# Side-chain replacements in a minibinder against a PglD N-terminal domain-containing protein

The binder covered a surface made almost entirely of loops on its target, a bacterial PglD N-terminal domain-containing protein. Exposed backbone and nonpolar patches lay there among serines and acidic side chains. All structures and binding effects were computed from modelled interfaces, and none was measured.

Target sequence: MDKNLLIVGAGIYAVVAFEIATDMGCFEKIGFVDDTKKSTPNGIDVVGAVKDIGELSTEYGNIVVAIGNPEVRVSLLKRIKQEFSYSIVSLLSPRAYISPSAEIMSGCIVEPMSVIHTGCVISDGGIVSAGAVINHCAHLGEGVHVDCNATVSGYSVVPSGVKVASGTVFGN

Starting binder sequence: GPRIYTEEEARENGSPWYRAYQETVREVYRSFREEGRSKSPVPVEKVFFSDLSFEEQLEVGRRYQERMEAQQ

In silico complex, binder last:
């Protein structure tokens, strides 16, 4: 049970999360819930809808939300924290560099080849996509998404829910 | 590896960098409350960044960056 992960969402980003979780090597069973999709794009059947999360907590001890919309993602994370006993995990790709002094809150997804430097703070539901660089002492608010090959400059604070577009720089 | 915390745990156990950031959060929030511009009922000593309005969050960013750059 405490080695079973439930992923909320069954779109393409849920497959990205699944691959990271698989690479971490610490989960024995990974299931998906979604309100509309019957399976992931790569053919894995969902195990229920979002309404079934309470019942599924007897089988899955760990949960993450792999939905791109930051308001939906953060809202679900807050509801899960308030209503259920899941461990809300962060998925940290083994192929990312993450400074030992970085502080990563719950429900984050850190993709391969990303860099999180010294003293960074990544708040609940943060997404740091492939090739993104979070420079020293930067802070990401809740549900921030730093997209592929984007940079957050040192000492910058990114407001909650902001998406830093691919290939751009936030801050300076 | 990195430290994985809730916000409550980070308040109590966070790094010096987190604490400087959180102090800036409290300063901005206090200022907005004194000016009657804050919408949140949360006490200053318990406020987190996520309790702040977008405008307050932008001001935290400005003050935190200025503070940290002045120390270089």
């Amino acid at each position: 049970m405490d080695k079973n992960l439930l992923i909320v969402g069954a779109g393409i980003y849920a497959v990205v999360a699944f691959e990271i979780a698989t690479d971490m090597g610490c989960f024995e069973k990974i299931g998906f819930v979604d309100d509309t999709k019957k399976s992931t794009p790569n053919g894995i059947d969902v195990v229920g809808a979002v309404k079934d999360i309470g019942e599924l907590s007897t089988e899955y001890g760990n949960i993450v939300v792999a939905i791109g919309n930051p308001e939906v993602r953060v809202s679900l994370l807050k509801r899960i924290k308030q209503e259920f006993s899941y461990s809300i995990v962060s998925l940290l790709s083994p192929r990312a560099y993450i400074s030992p002094s970085a502080e990563i809150m719950s429900g984050c997804i850190v993709e391969p080849m990303s860099v999180i430097h010294t003293g960074c703070v990544i708040s609940d539901g943060g997404i740091v996509s492939a090739g993104a660089v979070i420079n020293h002492c930067a802070h990401l608010g809740e549900g921030v998404h730093v997209d592929c090959n984007a940079t957050v400059s040192g000492y910058s604070v990114v407001p909650s829910g902001v998406k830093v577009a691919s290939g751009t720089v936030f801050g300076n | 590896g990195p430290r994985i915390y809730t916000e409550e745990e980070a308040r109590e156990n966070g790094s010096p960098w987190y604490r400087a950031y959180q102090e800036t959060v409290r300063e901005v929030y206090r200022s907005f409350r004194e000016e009657g511009r804050s919408k949140s009922p949360v006490p200053v000593e318990k406020v987190f960044f996520s309790d702040l309005s977008f405008e307050e969050q932008l001001e935290v960013g400005r003050r935190y960056q200025e503070r940290m750059e002045a120390q270089q």

The binder had 72 residues, so every higher residue number below belongs to the target, and every other to the binder. Its N-terminal loop paired with the backbone of target A102 and I104. Helix 2 set W17, Y18 and Y21 against a patch including target M105, V121, C137 and H139, while F49 and helix 3 covered the stretch from target Y155 to S160. This binder served as the first lead.

## Design 1: E7S + F54K

E7S + F54K was predicted to be deleterious and was dropped. In helix 1, E7 had sat near the like charge of target E142, whereas serine only grazed M105 and D124. In helix 3, K54 kept the contact with target P159 and added a hydrogen bond to the S160 backbone. These apparently favorable changes did not explain the result.

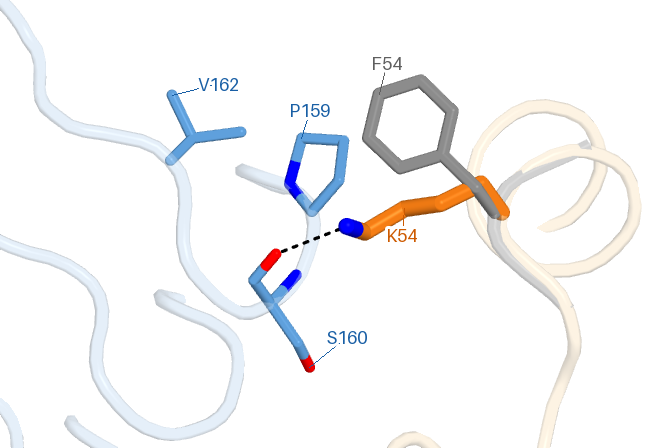
F54K beside target P159, S160 and V162, with the old side chain in gray, the new one in orange and target residues in blue. Each close-up shows one of several predicted models, with close polar atoms joined by dashes; the text follows the consensus of the predictions, so the two can differ.

## Design 2: Y21K + F54A

Y21K + F54A was predicted to be beneficial and became the current lead. K21 in helix 2 rested against target H139, as the tyrosine had, while A54 gave up the contact with P159. E7 also no longer lay near target E142. Reduced repulsion may have helped, but neither replacement could be credited separately.

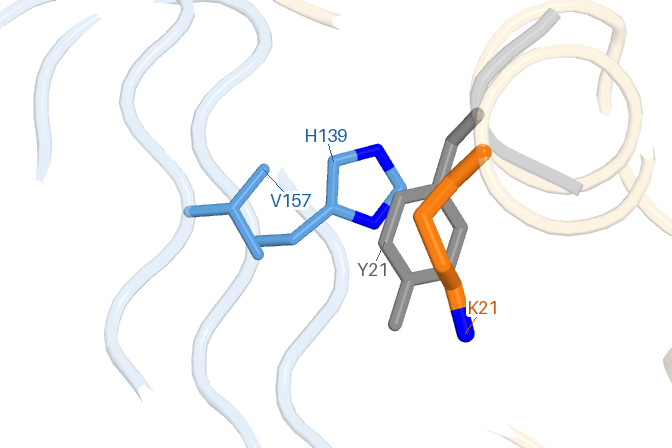
Y21K with target H139 and V157.

## Design 3: Y5R

The single replacement Y5R was predicted to be beneficial and was carried forward. This loop position kept its backbone hydrogen bonding with target I104 and its contacts with E103 and M105. Arginine added a salt bridge to E103, and E7 gained a hydrogen bond to target S123. The long side chain probably suited the site by preserving packing while supplying a complementary charge.

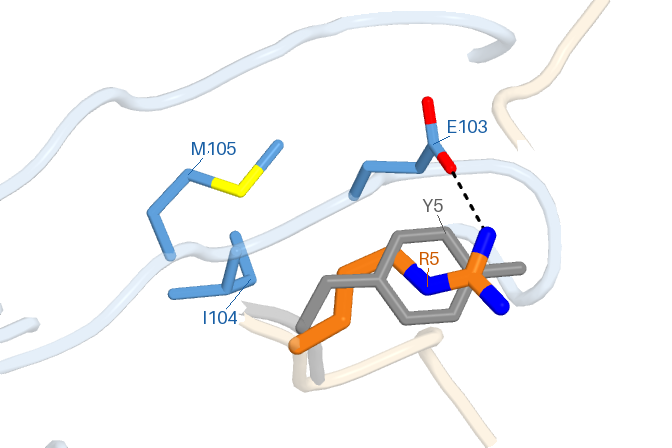
Y5R alongside target E103, I104 and M105.

## Design 4: E8I + Q57N

E8I + Q57N was predicted to be strongly deleterious and was discarded. In the current lead, E8 in helix 1 formed a salt bridge with target K81, and Q57 in helix 3 hydrogen-bonded to the backbone and side chain of target S160. The variant could not be placed reliably, so its contacts were unknown. Isoleucine's lack of charge and asparagine's shorter reach were both plausible causes.

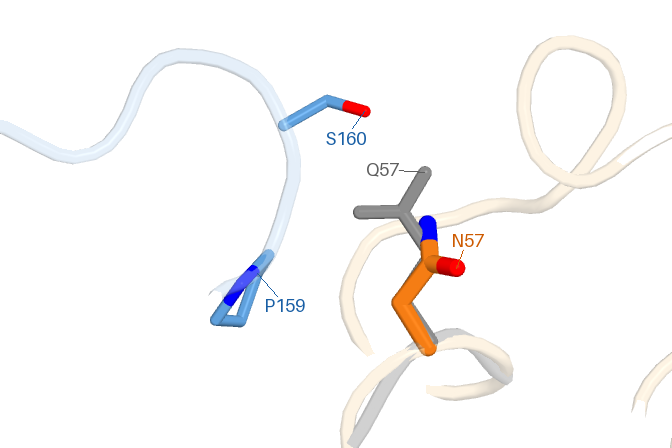
Q57N near target P159 and S160, with the variant superimposed on the earlier design's pose.

## Design 5: Y29H + F49L

Predicted to be deleterious, Y29H + F49L left the current lead in place. Position 29 in helix 2 had no lasting target contact with either side chain. Loop residue F49 had covered target G141, V157 and P159, while leucine met H139 and V157. K21 gained hydrogen bonds to the target backbone, but E7, W17 and Y64 lost hydrogen bonds. The smaller side chain may have let the interface shift.

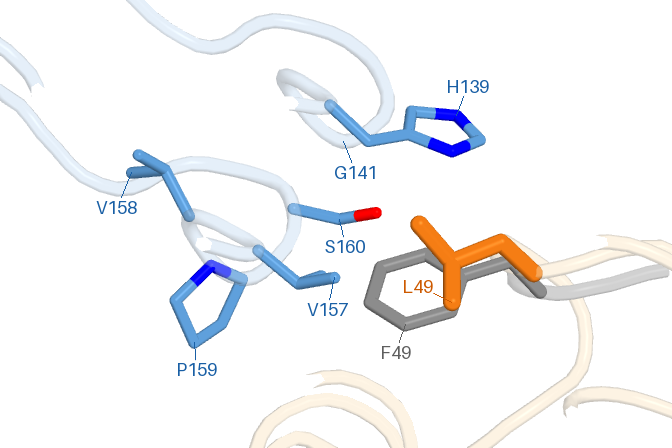
F49L among target H139, G141 and V157 through S160.

## Design 6: R3K + K21E

R3K + K21E was predicted to be deleterious and was not kept. R3 had paired with the backbone of target A102 and I104 and formed a salt bridge with E103, but lysine only brushed E103 and I104. E21 gained a hydrogen bond to target H139, while R5 lost its contact with M105 and E7 its bond to S123. Loosening of the binder's N-terminal segment probably outweighed the gain.

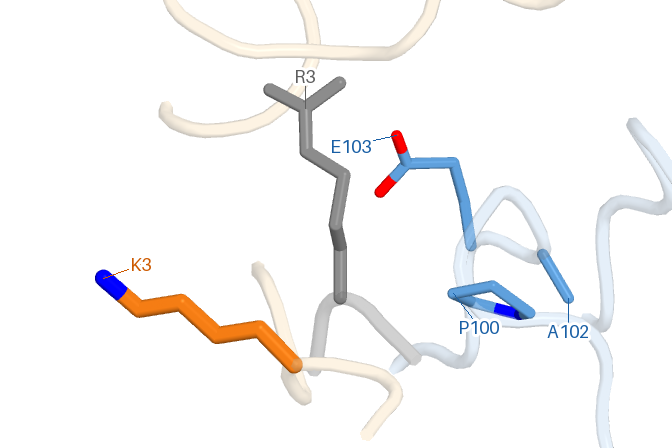
R3K next to target P100, A102 and E103.

## Design 7: L58Y + M68R

The helix 3 pair L58Y + M68R was predicted to be strongly deleterious and was set aside. Position 58 still touched target P159, and position 68 still lay against Y155. However, hydrogen bonds disappeared from E7 to target S123, from Y64 to the C137 backbone and from Q72 to Y155. The larger, more polar side chains may have disturbed how the helix sat.

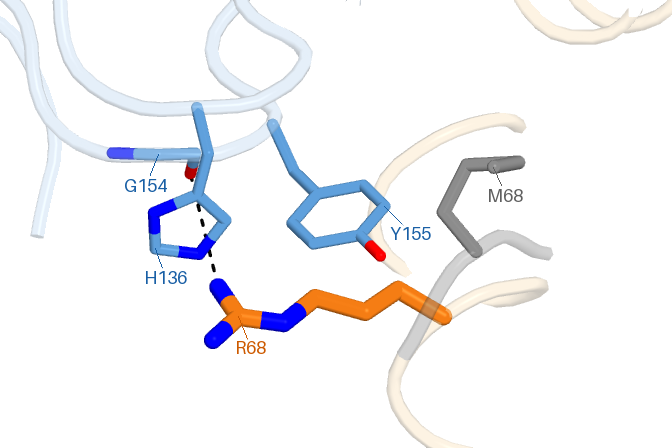
M68R with target H136, G154 and Y155.

## Design 8: Q65R

Q65R was predicted to be neutral, so the current lead retained glutamine. This helix 3 position exchanged packing against target Y155 for hydrogen bonds to S156 and the G171 backbone. Surface hydrogen bonds compete with water, and these may have only repaid the lost packing.

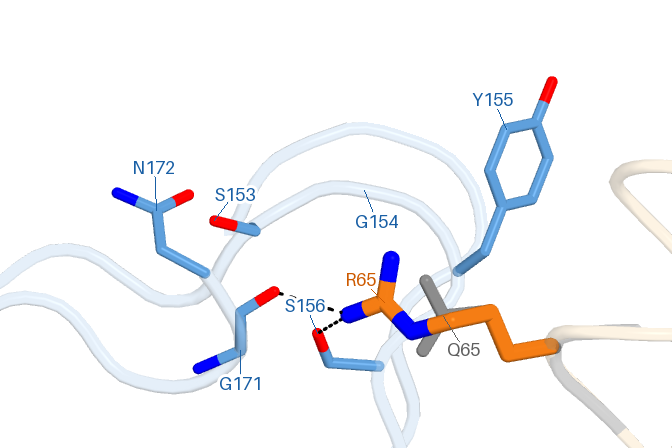
Q65R beside target S153 through S156, G171 and N172.

## Design 9: E7N + Q72R

E7N + Q72R, predicted to be deleterious, went no further. E7 had leaned on target M105 and hydrogen-bonded to S123 despite the nearby acidic D124, whereas asparagine made only glancing contact. At the binder's C-terminus, arginine scarcely reached target Y155, which Q72 had held by packing and a hydrogen bond. A10 also left M105. Losses at either end could have accounted for the outcome.

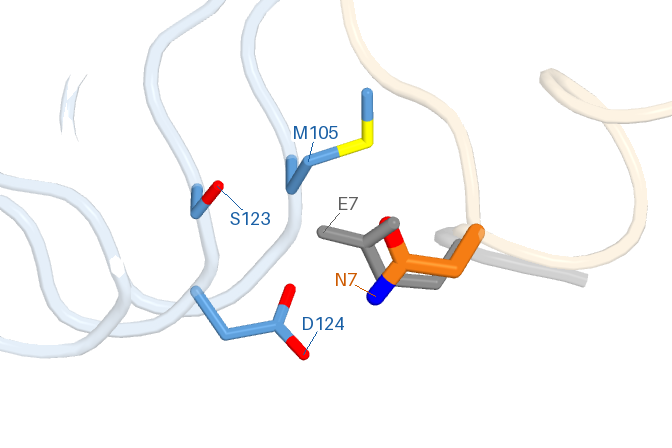
E7N near target M105, S123 and D124.

## Design 10: Q57M + Q65F

Together, Q57M + Q65F were predicted to be strongly deleterious, and neither was retained. Methionine lay against target P159 and S160 but lacked the amide through which Q57 had bonded to S160. F65 touched target N172 as well as Y155. Farther away, R5 lost its contact with M105 and E7 its bond to S123. The added nonpolar contact apparently did not compensate for the lost hydrogen bonds.

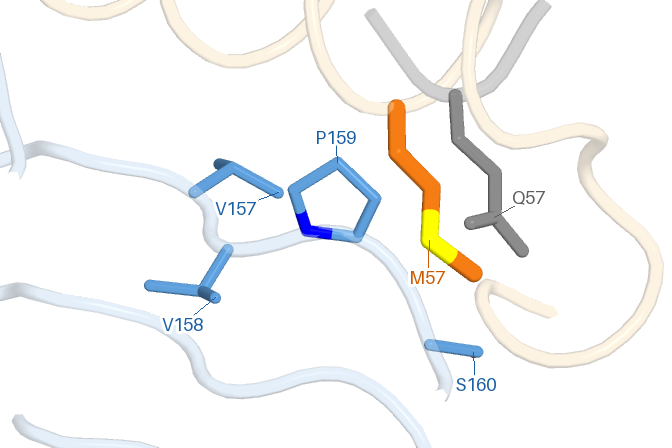
Q57M alongside target V157 through S160.

## Design 11: I4L + Q65R

I4L + Q65R was predicted to be beneficial, and both replacements entered the current lead. Loop position 4 switched its packing from target L92 to I104, and R65 again traded Y155 for hydrogen bonds to S156 and the G171 backbone. Because Q65R alone had been neutral on the same lead, the gain pointed to I4L, by itself or in concert with R65. Leucine branches farther from the backbone than isoleucine, which may have fitted the paired loop better.

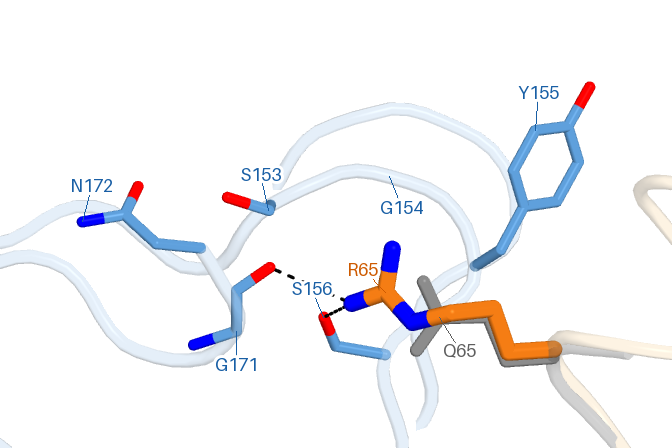
Q65R with target Y155, S156, G171 and their neighbors.

## Design 12: P41E

P41E was predicted to be neutral and was not adopted. Neither proline nor glutamate at this loop position made persistent contact with the target, which probably explained the tolerance for added charge and flexibility.

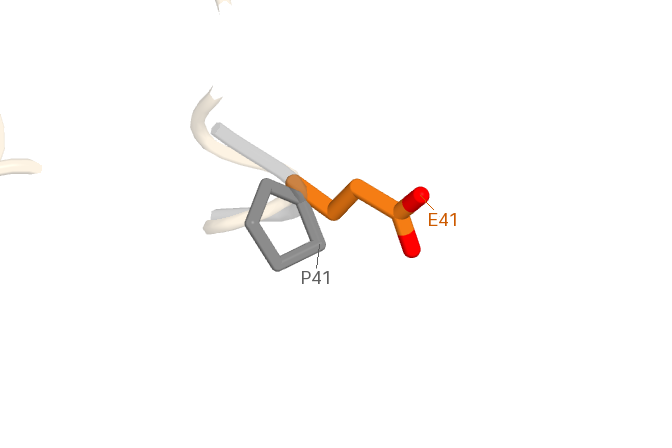
P41E, with no target residue close enough to draw.

## Design 13: E35A

With E35A, the effect was predicted to be neutral, and the current lead stood. This helix 2 position stayed off the interface before and after, so removing its carboxylate cost no steady contact.

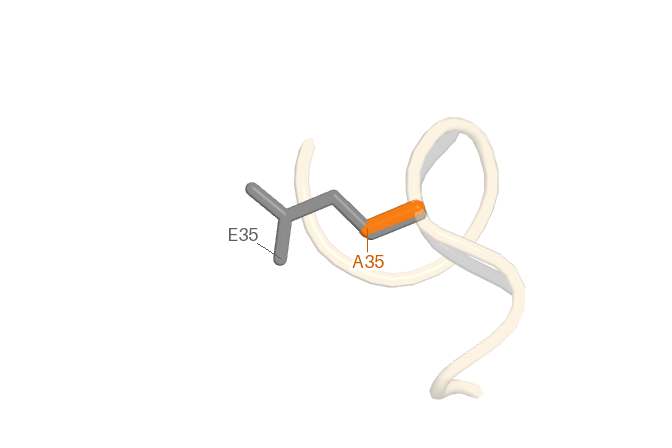
E35A, with no target residue within drawing range.

## Design 14: Y18F + K21M

The helix 2 pair Y18F + K21M was predicted to be deleterious and was dropped. F18 preserved the contacts with target M105 and V121, and M21 reached V157 in addition to H139. Elsewhere, the salt bridge to target E103 passed from R5 to R3, and E7 lost its bond to S123. Local packing did not explain the decline, which may have come from these more distant shifts.

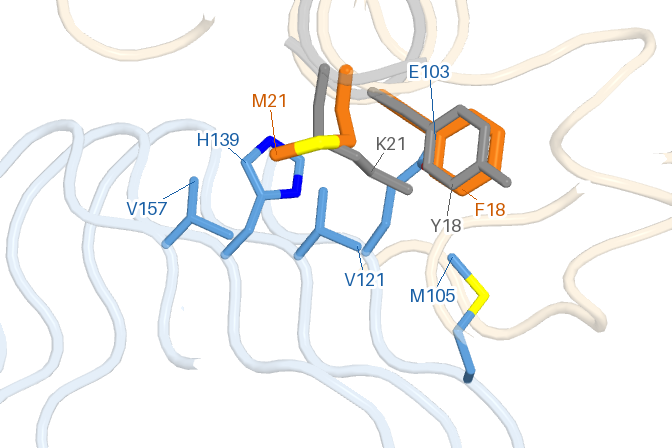
Y18F + K21M among target E103, M105, V121, H139 and V157.

## Design 15: R26E + A54F

Predicted to be beneficial, R26E + A54F became the current lead. Position 26 in helix 2 had no stable target contact with either charge. The restored F54 lay against target P159, and Q57 now did too, although S50 lost a hydrogen bond to E142. Aromatic rings pair well with proline, making F54 a plausible contributor, but its effect was not separated from that of R26E.

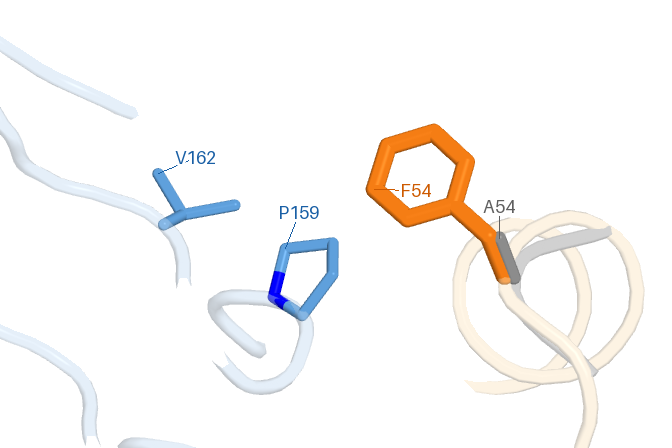
A54F beside target P159 and V162.

## Design 16: S31E + E35A

S31E + E35A was predicted to be neutral, leaving the current lead unchanged. The pair moved a negative charge about a turn along helix 2, between positions that did not steadily engage the target before or after.

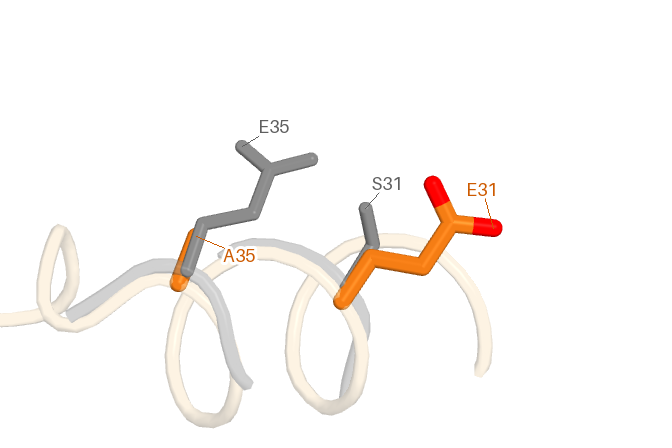
S31E + E35A, with no target residue near enough to show.

## Design 17: Y18I

On its own, Y18I was predicted to be strongly deleterious and was discarded. Isoleucine kept the contact with target V121 but met E103 in place of M105. R5 lost its backbone pairing with target I104, while E7 came away from M105 and S123 and approached the acidic E142. The aromatic ring probably braced the binder's N-terminal segment in a way that a shorter, branched side chain could not.

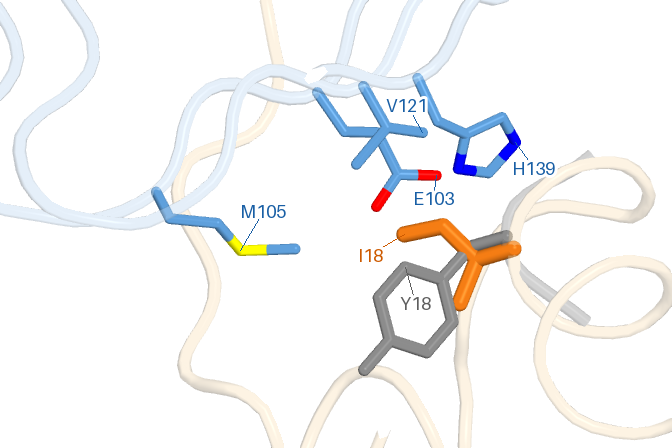
Y18I with target E103, M105, V121 and H139.

## Design 18: E7S + F54A

E7S + F54A was predicted to be deleterious, and the current lead remained. Serine only skimmed target M105 and D124, forfeiting the bond to S123, and alanine fell short of P159. Y18 also lost contact with M105 and Q57 with P159, though S50 regained its bond to target E142. Shortening both side chains apparently thinned the packing at separate patches.

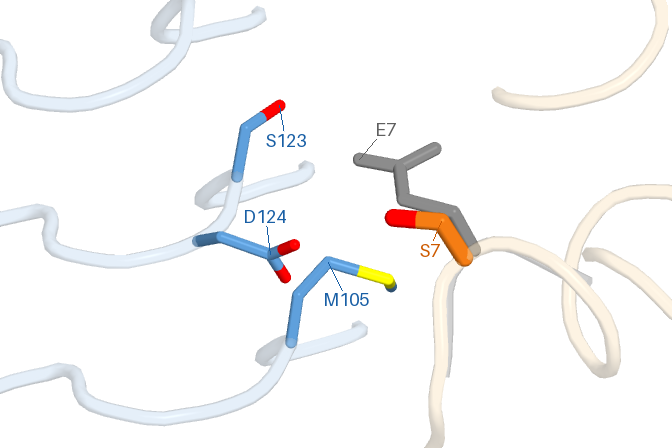
E7S next to target M105, S123 and D124.

## The final lead

Design 15 was the best overall, with far better predicted binding than the start. It carried I4L + Y5R + Y21K + R26E + Q65R, position 54 having returned to phenylalanine.

Final binder sequence: GPRLRTEEEARENGSPWYRAKQETVEEVYRSFREEGRSKSPVPVEKVFFSDLSFEEQLEVGRRYRERMEAQQ

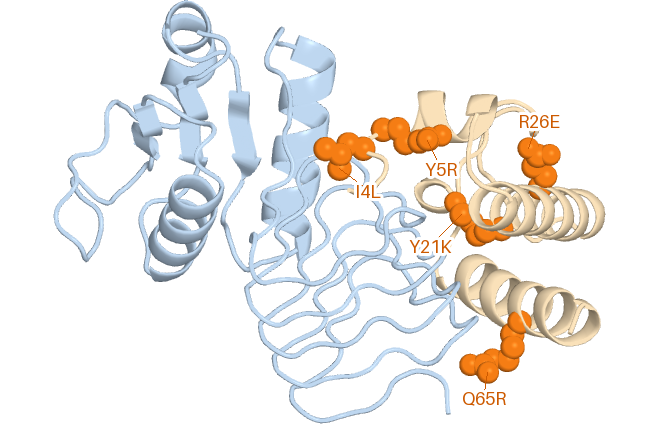
The whole final complex, with the target in pale blue, the binder in pale orange and side chains that differ from the start as orange spheres.

## What this target wants from a binder

The predictions favored an N-terminal loop paired with the backbone of target A102 and I104, with arginine at binder position 3, leucine at 4 and arginine at 5 to meet target E103. Beside it, they favored tyrosine at 18 over target M105 and V121. The best design also kept glutamates at 7 and 8, reaching target S123 and K81, and set W17, K21 and Y64 around target H139.

Around target P159, the favored combination was aromatic F49 and F54 with aliphatic L58, plus a glutamine at 57 to hydrogen-bond with S160. M68 and Q72 held target Y155, and R65 was favored only in company with L4.

The predictions argued most directly against isoleucine at 18. They also disfavored shortening E7, replacing Q57, trimming F49 and placing larger polar groups at 58 and 68, although each of these was seen only in paired replacements. Changes at the noncontacting positions 31, 35 and 41 offered no predicted gain, and a new hydrogen bond did not by itself ensure one.